How can a small helical protein grip a surface where exposed valines lie among acidic side chains? The valines offer only a little nonpolar area to cover, while the carboxylates are costly to take out of water without a partner. This is the problem posed by a site on the glycine cleavage system H protein from Alphaproteobacteria.

Target sequence: MSIVRFNDNHQWVRLDGSEAVVGITDYAQTQLGEIVHVDLPQVGKRVEQAREVAAIESVKVANELLAPLSGEVTGVNTALNDDPAKINGDPMGKGWLFKLRLADAKEFDALLDEEAYKRFVNALGTTNL

Starting minibinder, 63 residues: MSELARRQIEEIKRMIREYPLSPEARQAARNVLARLKREAALMSDERLEKRLASLIRYIEKHA

Predicted structure:
Amino acid sequence: MSIVRFNDNHQWVRLDGSEAVVGITDYAQTQLGEIVHVDLPQVGKRVEQAREVAAIESVKVANELLAPLSGEVTGVNTALNDDPAKINGDPMGKGWLFKLRLADAKEFDALLDEEAYKRFVNALGTTNL
Amino acid sequence: MSELARRQIEEIKRMIREYPLSPEARQAARNVLARLKREAALMSDERLEKRLASLIRYIEKHA
């Protein structure tokens, strides 16, 4: 069974056994606008929480994506190399970015659950009118 | 990547954001990106080359 949690950088993490799948939320893809390119990590790369792991570029901005959790990259979504707009269309499904084998399960447990993330985003929305 | 190349990429992205490109502006942007992509390939800068290929595809698809 899989569990989905979130961080305050608008990334989602779906944990299924030992595999964590990472992407950006619907809020994030809306704020970025139309995505034109992603730089995905190499499989086998070891990453530390909050260190750069990827990059995402829209017509508006280019942002570094920080690792939501520490671990080893075990997969990347190569379909995004030719069609990064899948992130806009299906950010929680076909728009997934990369997979990690987690180094520290406590990091996942500290992430926001869906209700906490929804409250976080709602608090931001008071400035969006 | 050179400072000139960086500025040219950002200028093209600004043009795309502001309104649809005319056929002439689209072709000019495509030509600049294609030149930069060839330069990135000659320098073996694979990440920049892939980024530029993605921008060219975007312009061809949406302009």

The binder lays helices 1 and 3 across target strand residues Val36, His37 and Glu57, and reaches loop residues Glu34 and Val59 and helical Asp82. All structures and binding effects here are computed, and none is measured. Each design changes the parent, meaning the best binder so far, and is compared with it.

What does Ile16→Met + Ile59→Val do, when binder Ile16 in helix 1 rests on target Val59 and binder Ile59 in helix 3 has no lasting target contact?

Result: Predicted binding is improved, and this design becomes the parent. Neither new residue touches the target steadily, so the contacts do not explain the gain.

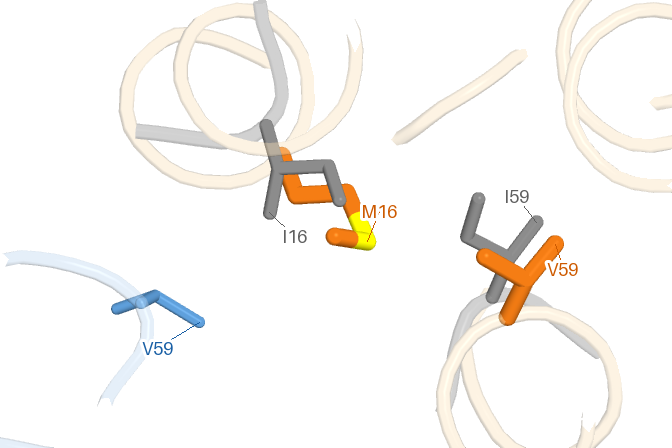
Ile16→Met + Ile59→Val near target Val59, with old side chains in gray, new ones in orange and target residues in blue. The close-ups each come from a single predicted structure, whose polar contacts are dashed; some don't hold up in repeat predictions, and the text doesn't count them.

Binder Lys13 in helix 1 lies against target Glu57 and Val59, forms a salt bridge with Glu57 and hydrogen-bonds to the Ser58 backbone. Binder Arg51 in helix 3 also pairs with Glu57 and leans on target His37. What follows from Lys13→Tyr + Arg51→Lys?

Result: The design ranks far worse, and no reliable bound arrangement emerges. Tyrosine removes a positive charge and lysine has less reach than arginine, so either may weaken the pairing with target Glu57.

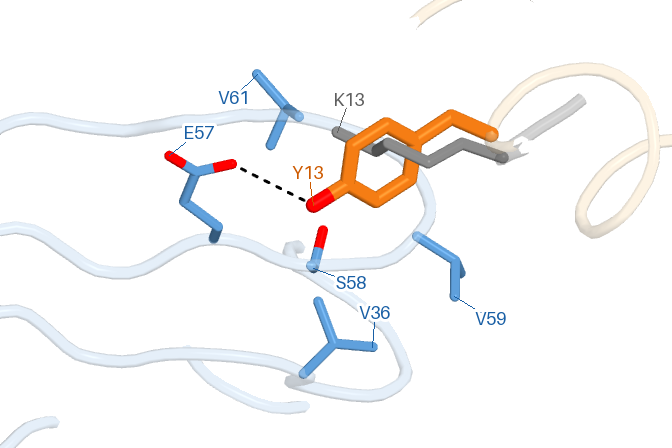
Lys13→Tyr beside target Glu57, Ser58 and Val59.

What about Lys13→Glu + Tyr58→Trp, which replaces the same partner of target Glu57 along with a helix 3 tyrosine that hydrogen-bonds to target Glu34 and covers Val36 and Val59?

Result: Computed binding goes down sharply, and the binder cannot be placed with confidence. Glutamate probably repels target Glu57, and tryptophan may be too bulky.

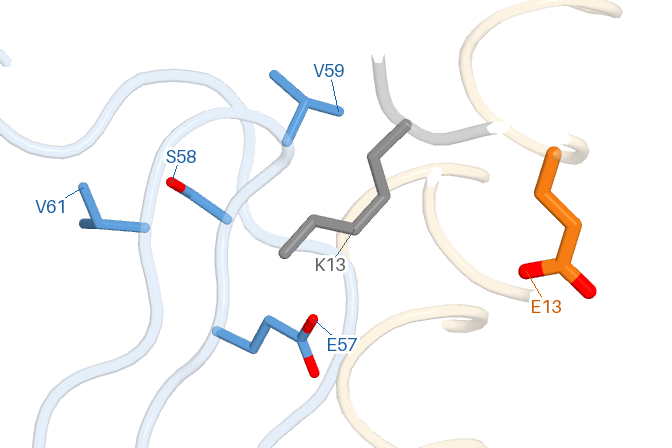
Lys13→Glu laid onto the parent's pose, near target Glu57, Ser58 and Val59.

Binder Arg57 in helix 3 forms a salt bridge with target Asp82 and hydrogen-bonds to the Asn81 backbone. How does Lys13→Arg + Arg57→Leu fare, changing it along with the lysine at target Glu57?

Result: Predicted affinity is lower. Arg13 keeps the salt bridge and touches target Val59, Lys60 and Val61, while binder Met16 gains contact with that Val59 and binder Glu10 is no longer close to target Glu57. Leu57 makes no steady contact, so the lost link to Asn81 and Asp82 is a plausible cause.

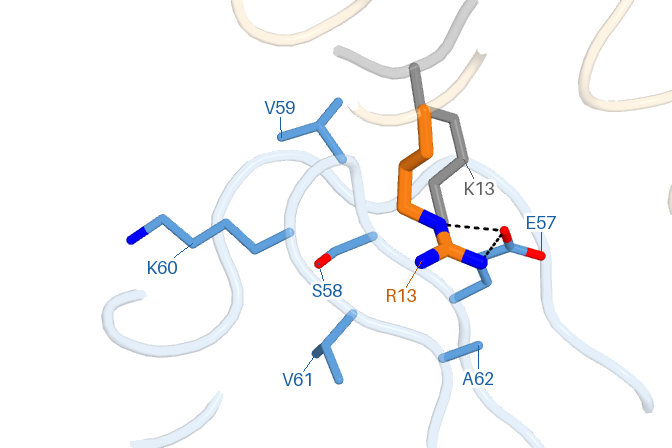
Lys13→Arg with target Glu57, Val59, Lys60 and Val61.

What happens with Lys13→Met + Arg51→Thr, at the binder positions that form salt bridges with target Glu57?

Result: The predicted effect is strongly negative, with no dependable model of the complex. Methionine is about as long as lysine, but neither new residue can offset the glutamate's charge, which likely matters here.

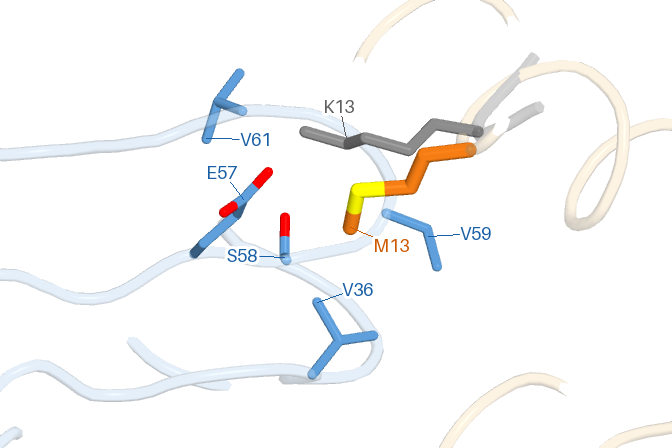
Lys13→Met superimposed on the parent's pose, near target Val36, Glu57 and Val59.

In helix 3, binder Leu55 touches target Val36, while Tyr58 lies over target Glu34, Val36 and Val59 and hydrogen-bonds to Glu34. What comes of Leu55→Met + Tyr58→Ala?

Result: Predicted binding is greatly improved, and both changes pass into the parent. Met55 and Ala58 each sit against target Val36. Binder Ser54 trades its hydrogen bond to target His37 for one to the Val36 backbone, Met16 meets target Val59, and Arg57 settles against target Asp82. Removing the large ring may let the helix seat more closely, though flexible methionine could share the credit.

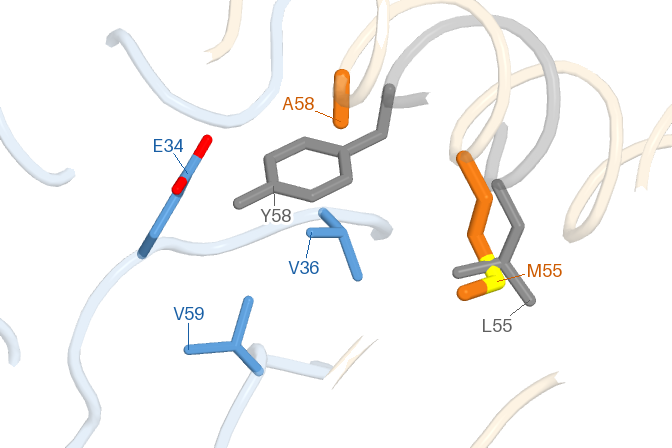
Leu55→Met + Tyr58→Ala facing target Glu34, Val36 and Val59.

Neither binder Tyr19, in a loop, nor Leu36, in helix 2, keeps contact with the target. How does Tyr19→Gly + Leu36→Ile compare?

Result: It ranks better and is the new parent. Both positions still lack steady target contacts, so any explanation is indirect, perhaps involving loop geometry or the binder's own packing.

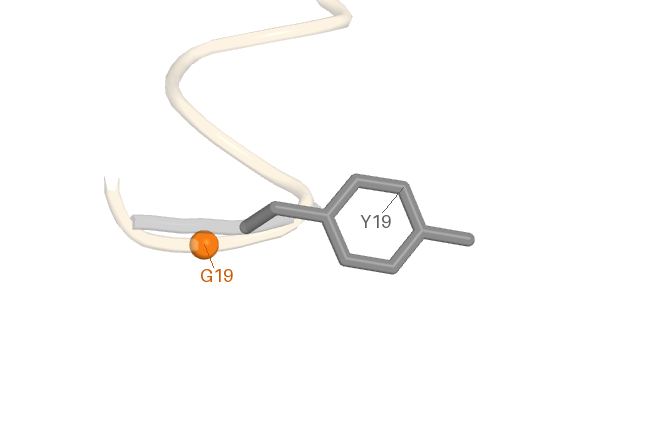
Tyr19→Gly, with no target residue near enough to draw.

What is the effect of Arg47→His + Ala58→Arg in helix 3, where binder Arg47 forms a salt bridge with target Asp39 and Ala58 touches target Val36?

Result: Predicted affinity is much lower, and the binding geometry is uncertain. Shorter, mostly neutral histidine probably gives up the salt bridge, and arginine may not fit where alanine sits.

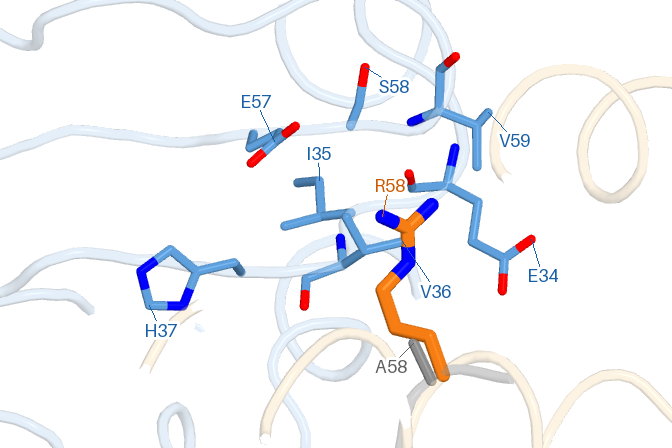
Ala58→Arg laid onto the parent's pose, among target Glu34, Val36, Glu57 and Val59.

Binder Met16 rests on target Val59, and Arg51 engages target His37 and Glu57. Where does Met16→Leu + Arg51→Asn lead?

Result: Computed binding goes down steeply, leaving no trustworthy placement. Asparagine lacks the charge and reach that suit Glu57, although branched leucine may also contribute.

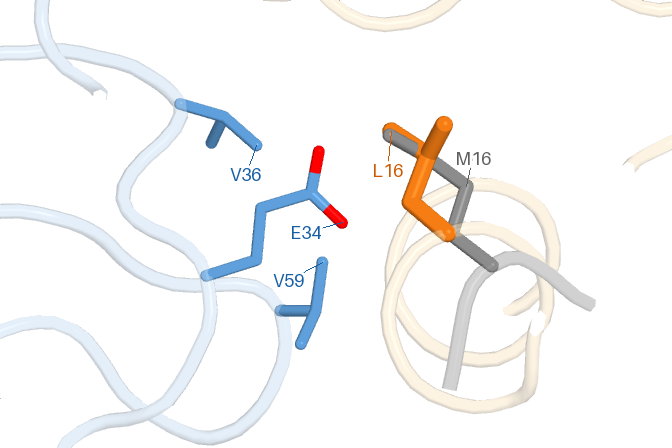
Met16→Leu overlaid on the parent's pose, near target Glu34, Val36 and Val59.

How does Lys13→Glu + Lys50→Arg perform, given that binder Lys13 contacts target Glu57 and Val59, while Lys50 in helix 3 only grazes target His37?

Result: Predicted binding is greatly reduced, and no convincing complex forms in the model. The change at 50 is conservative and peripheral, making repulsion between Glu13 and target Glu57 the likelier cause.

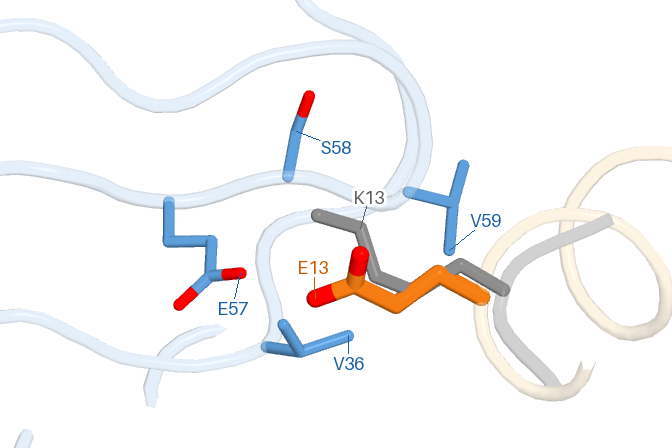
Lys13→Glu placed on the parent's pose, beside target Val36, Glu57 and Val59.

Binder Arg17 in helix 1 lies along target Val59 and Lys60 and hydrogen-bonds to that valine's backbone. What does Arg17→Gln + Arg51→Met do, also replacing the arginine at target His37 and Glu57?

Result: This design ranks far worse, with its position on the target unresolved. Methionine might still cover His37 but cannot form a salt bridge, and glutamine may fall short of the backbone.

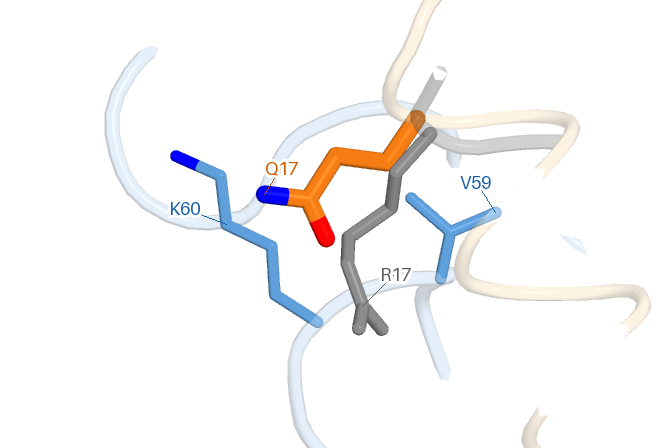
Arg17→Gln next to target Val59 and Lys60.

What about Lys13→Glu + Met16→Ile, where both old binder residues touch target Val59 and the lysine pairs with target Glu57?

Result: The predicted effect is large and negative, and the bound structure is unreliable. Like charges facing each other are again a reasonable suspect, but isoleucine's share cannot be separated.

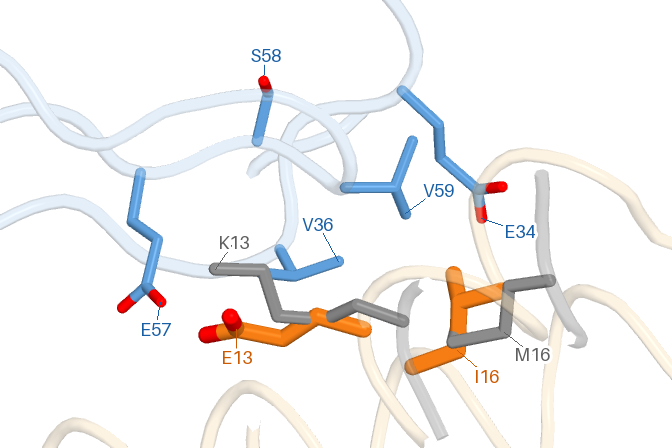
Lys13→Glu + Met16→Ile laid onto the parent's pose, near target Val36, Glu57 and Val59.

With binder Lys50 just brushing target His37 and Ala58 against target Val36, what follows from Lys50→Arg + Ala58→Arg?

Result: Predicted affinity is far lower, without a clear docking arrangement. Both designs containing Arg58 fare badly, suggesting that crowding here outweighs any attraction to the acidic surface, though neither tests it alone.

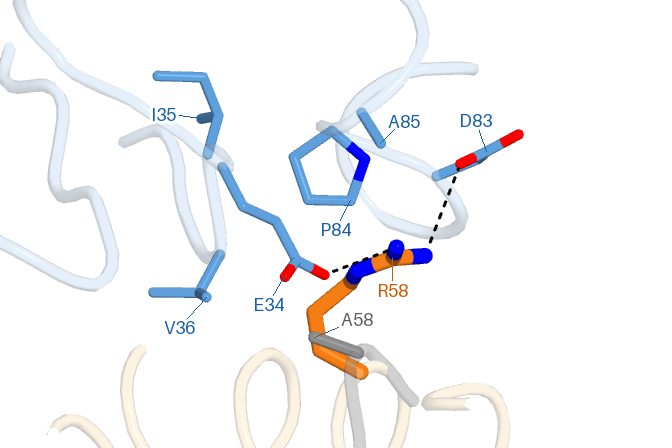
Ala58→Arg with target Glu34, Val36, Asp83 and Pro84.

Binder Ser54 hydrogen-bonds to the target Val36 backbone and touches His37, while Met55 lies against Val36. How does Ser54→Asn + Met55→Gln rank?

Result: It ranks far worse, and the model finds no secure fit. Asparagine may be too large for serine's close approach, and glutamine would bring a polar amide to a nonpolar contact.

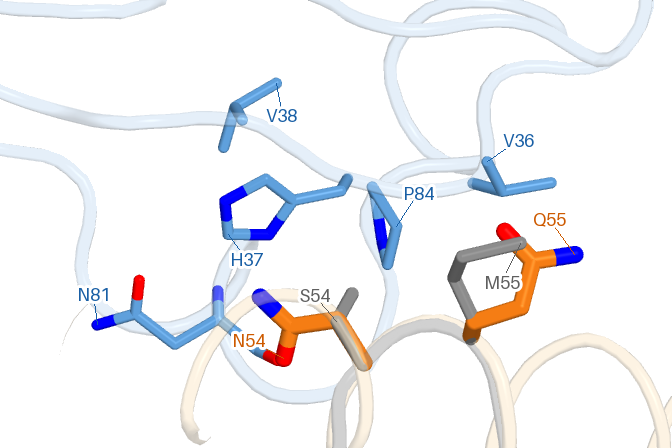
Ser54→Asn + Met55→Gln superimposed on the parent's pose, near target Val36, His37 and Asn81.

What comes of Arg17→Tyr + Arg57→His, when binder Arg17 holds the target Val59 backbone and touches Lys60, and Arg57 bonds to the target Asn81 backbone and pairs with Asp82?

Result: Computed binding goes down. Tyr17 still covers target Val59 and Lys60, and His57 touches Asp82, but the arginines' hydrogen bonds and salt bridge disappear, as does binder Lys61's bond to the Asp82 backbone. Surface contact alone seems not to replace these polar links.

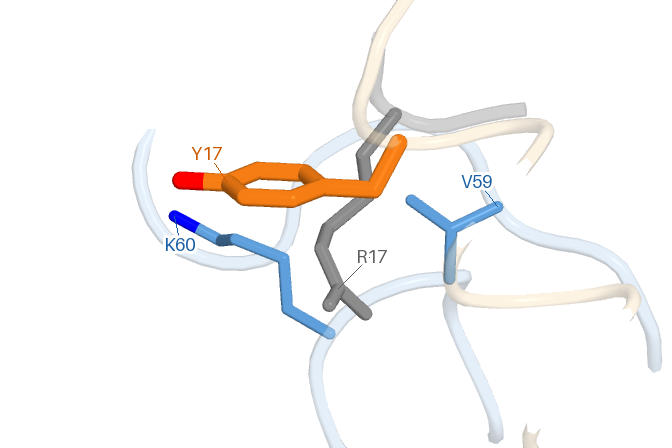
Arg17→Tyr against target Val59 and Lys60.

Binder Met16 touches target Val59, whereas the binder's own Val59 has no steady target contact. What happens when Met16→Ile + Val59→Ile restores the starting residues?

Result: Predicted binding is greatly reduced. Ile16 still reaches target Val59, and Ile59 gains no contact. Binder Ser54 switches its hydrogen bond from the target Val36 backbone back to His37, and Lys61 loses its bond to the target Asp82 backbone. The isoleucines may alter how helix 3 sits.

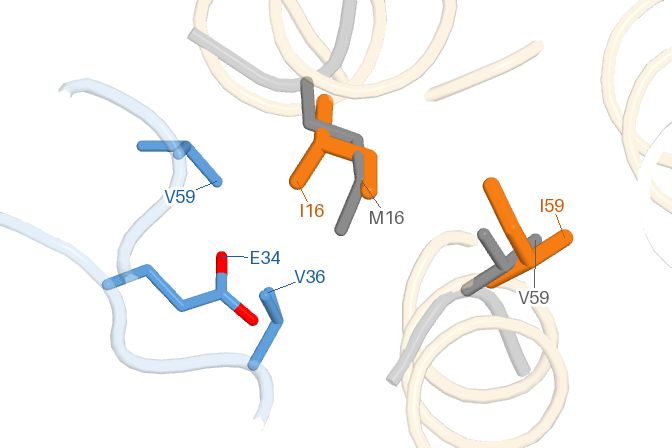
Met16→Ile + Val59→Ile with target Glu34, Val36 and Val59.

What does Ala25→Asp + Asn31→Asp do at binder helix 2 positions that have no persistent target contact?

Result: Predicted affinity is higher, and both changes are kept. Neither aspartate engages the target steadily, so the contacts leave this gain unexplained.

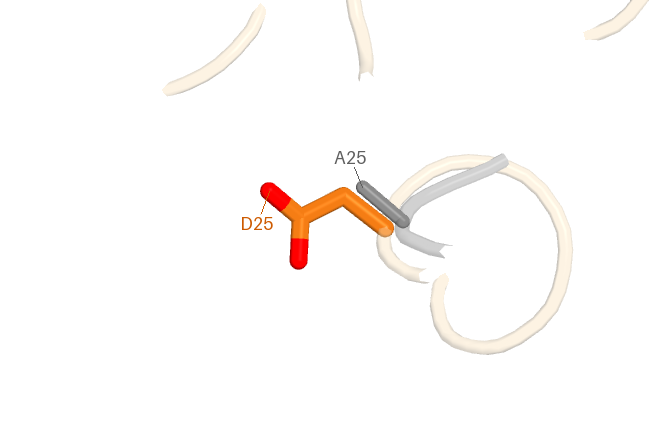
Ala25→Asp, with no target residue close enough to show.

This design is the best overall. It ranks far better than the start and has a confidently predicted interface, carrying Ile16→Met + Tyr19→Gly + Ala25→Asp + Asn31→Asp + Leu36→Ile + Leu55→Met + Tyr58→Ala + Ile59→Val.

Final sequence: MSELARRQIEEIKRMMREGPLSPEDRQAARDVLARIKREAALMSDERLEKRLASMIRAVEKHA

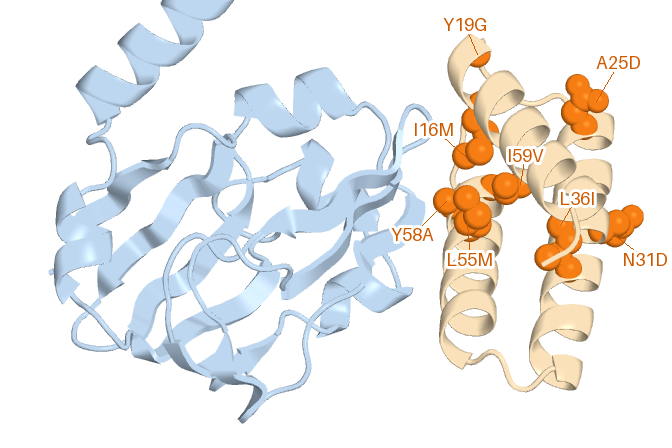
The final complex, with the target in pale blue, the binder in pale orange and side chains that differ from the start as orange spheres.

What does this target want from a binder? The predictions favor long, positive side chains facing its acids: binder Lys13 and Arg51 at target Glu57, Arg47 at Asp39, Arg57 at Asp82 and Lys61 at Asp83. They also favor hydrogen bonds to the target backbone, from binder Arg17, Ser54, Arg57 and Lys61. Over target Val36 and Val59, the preferred combination is flexible methionine at binder positions 16 and 55 with small alanine at 58, accompanied by valine at binder position 59.

Because the changes come in pairs, each individual preference is an inference. With that caution, the predictions argue against neutral or acidic residues at binder position 13, replacing the interface arginines, bulk at 58, amides at 54 and 55 together, and isoleucines at 16 and 59 together.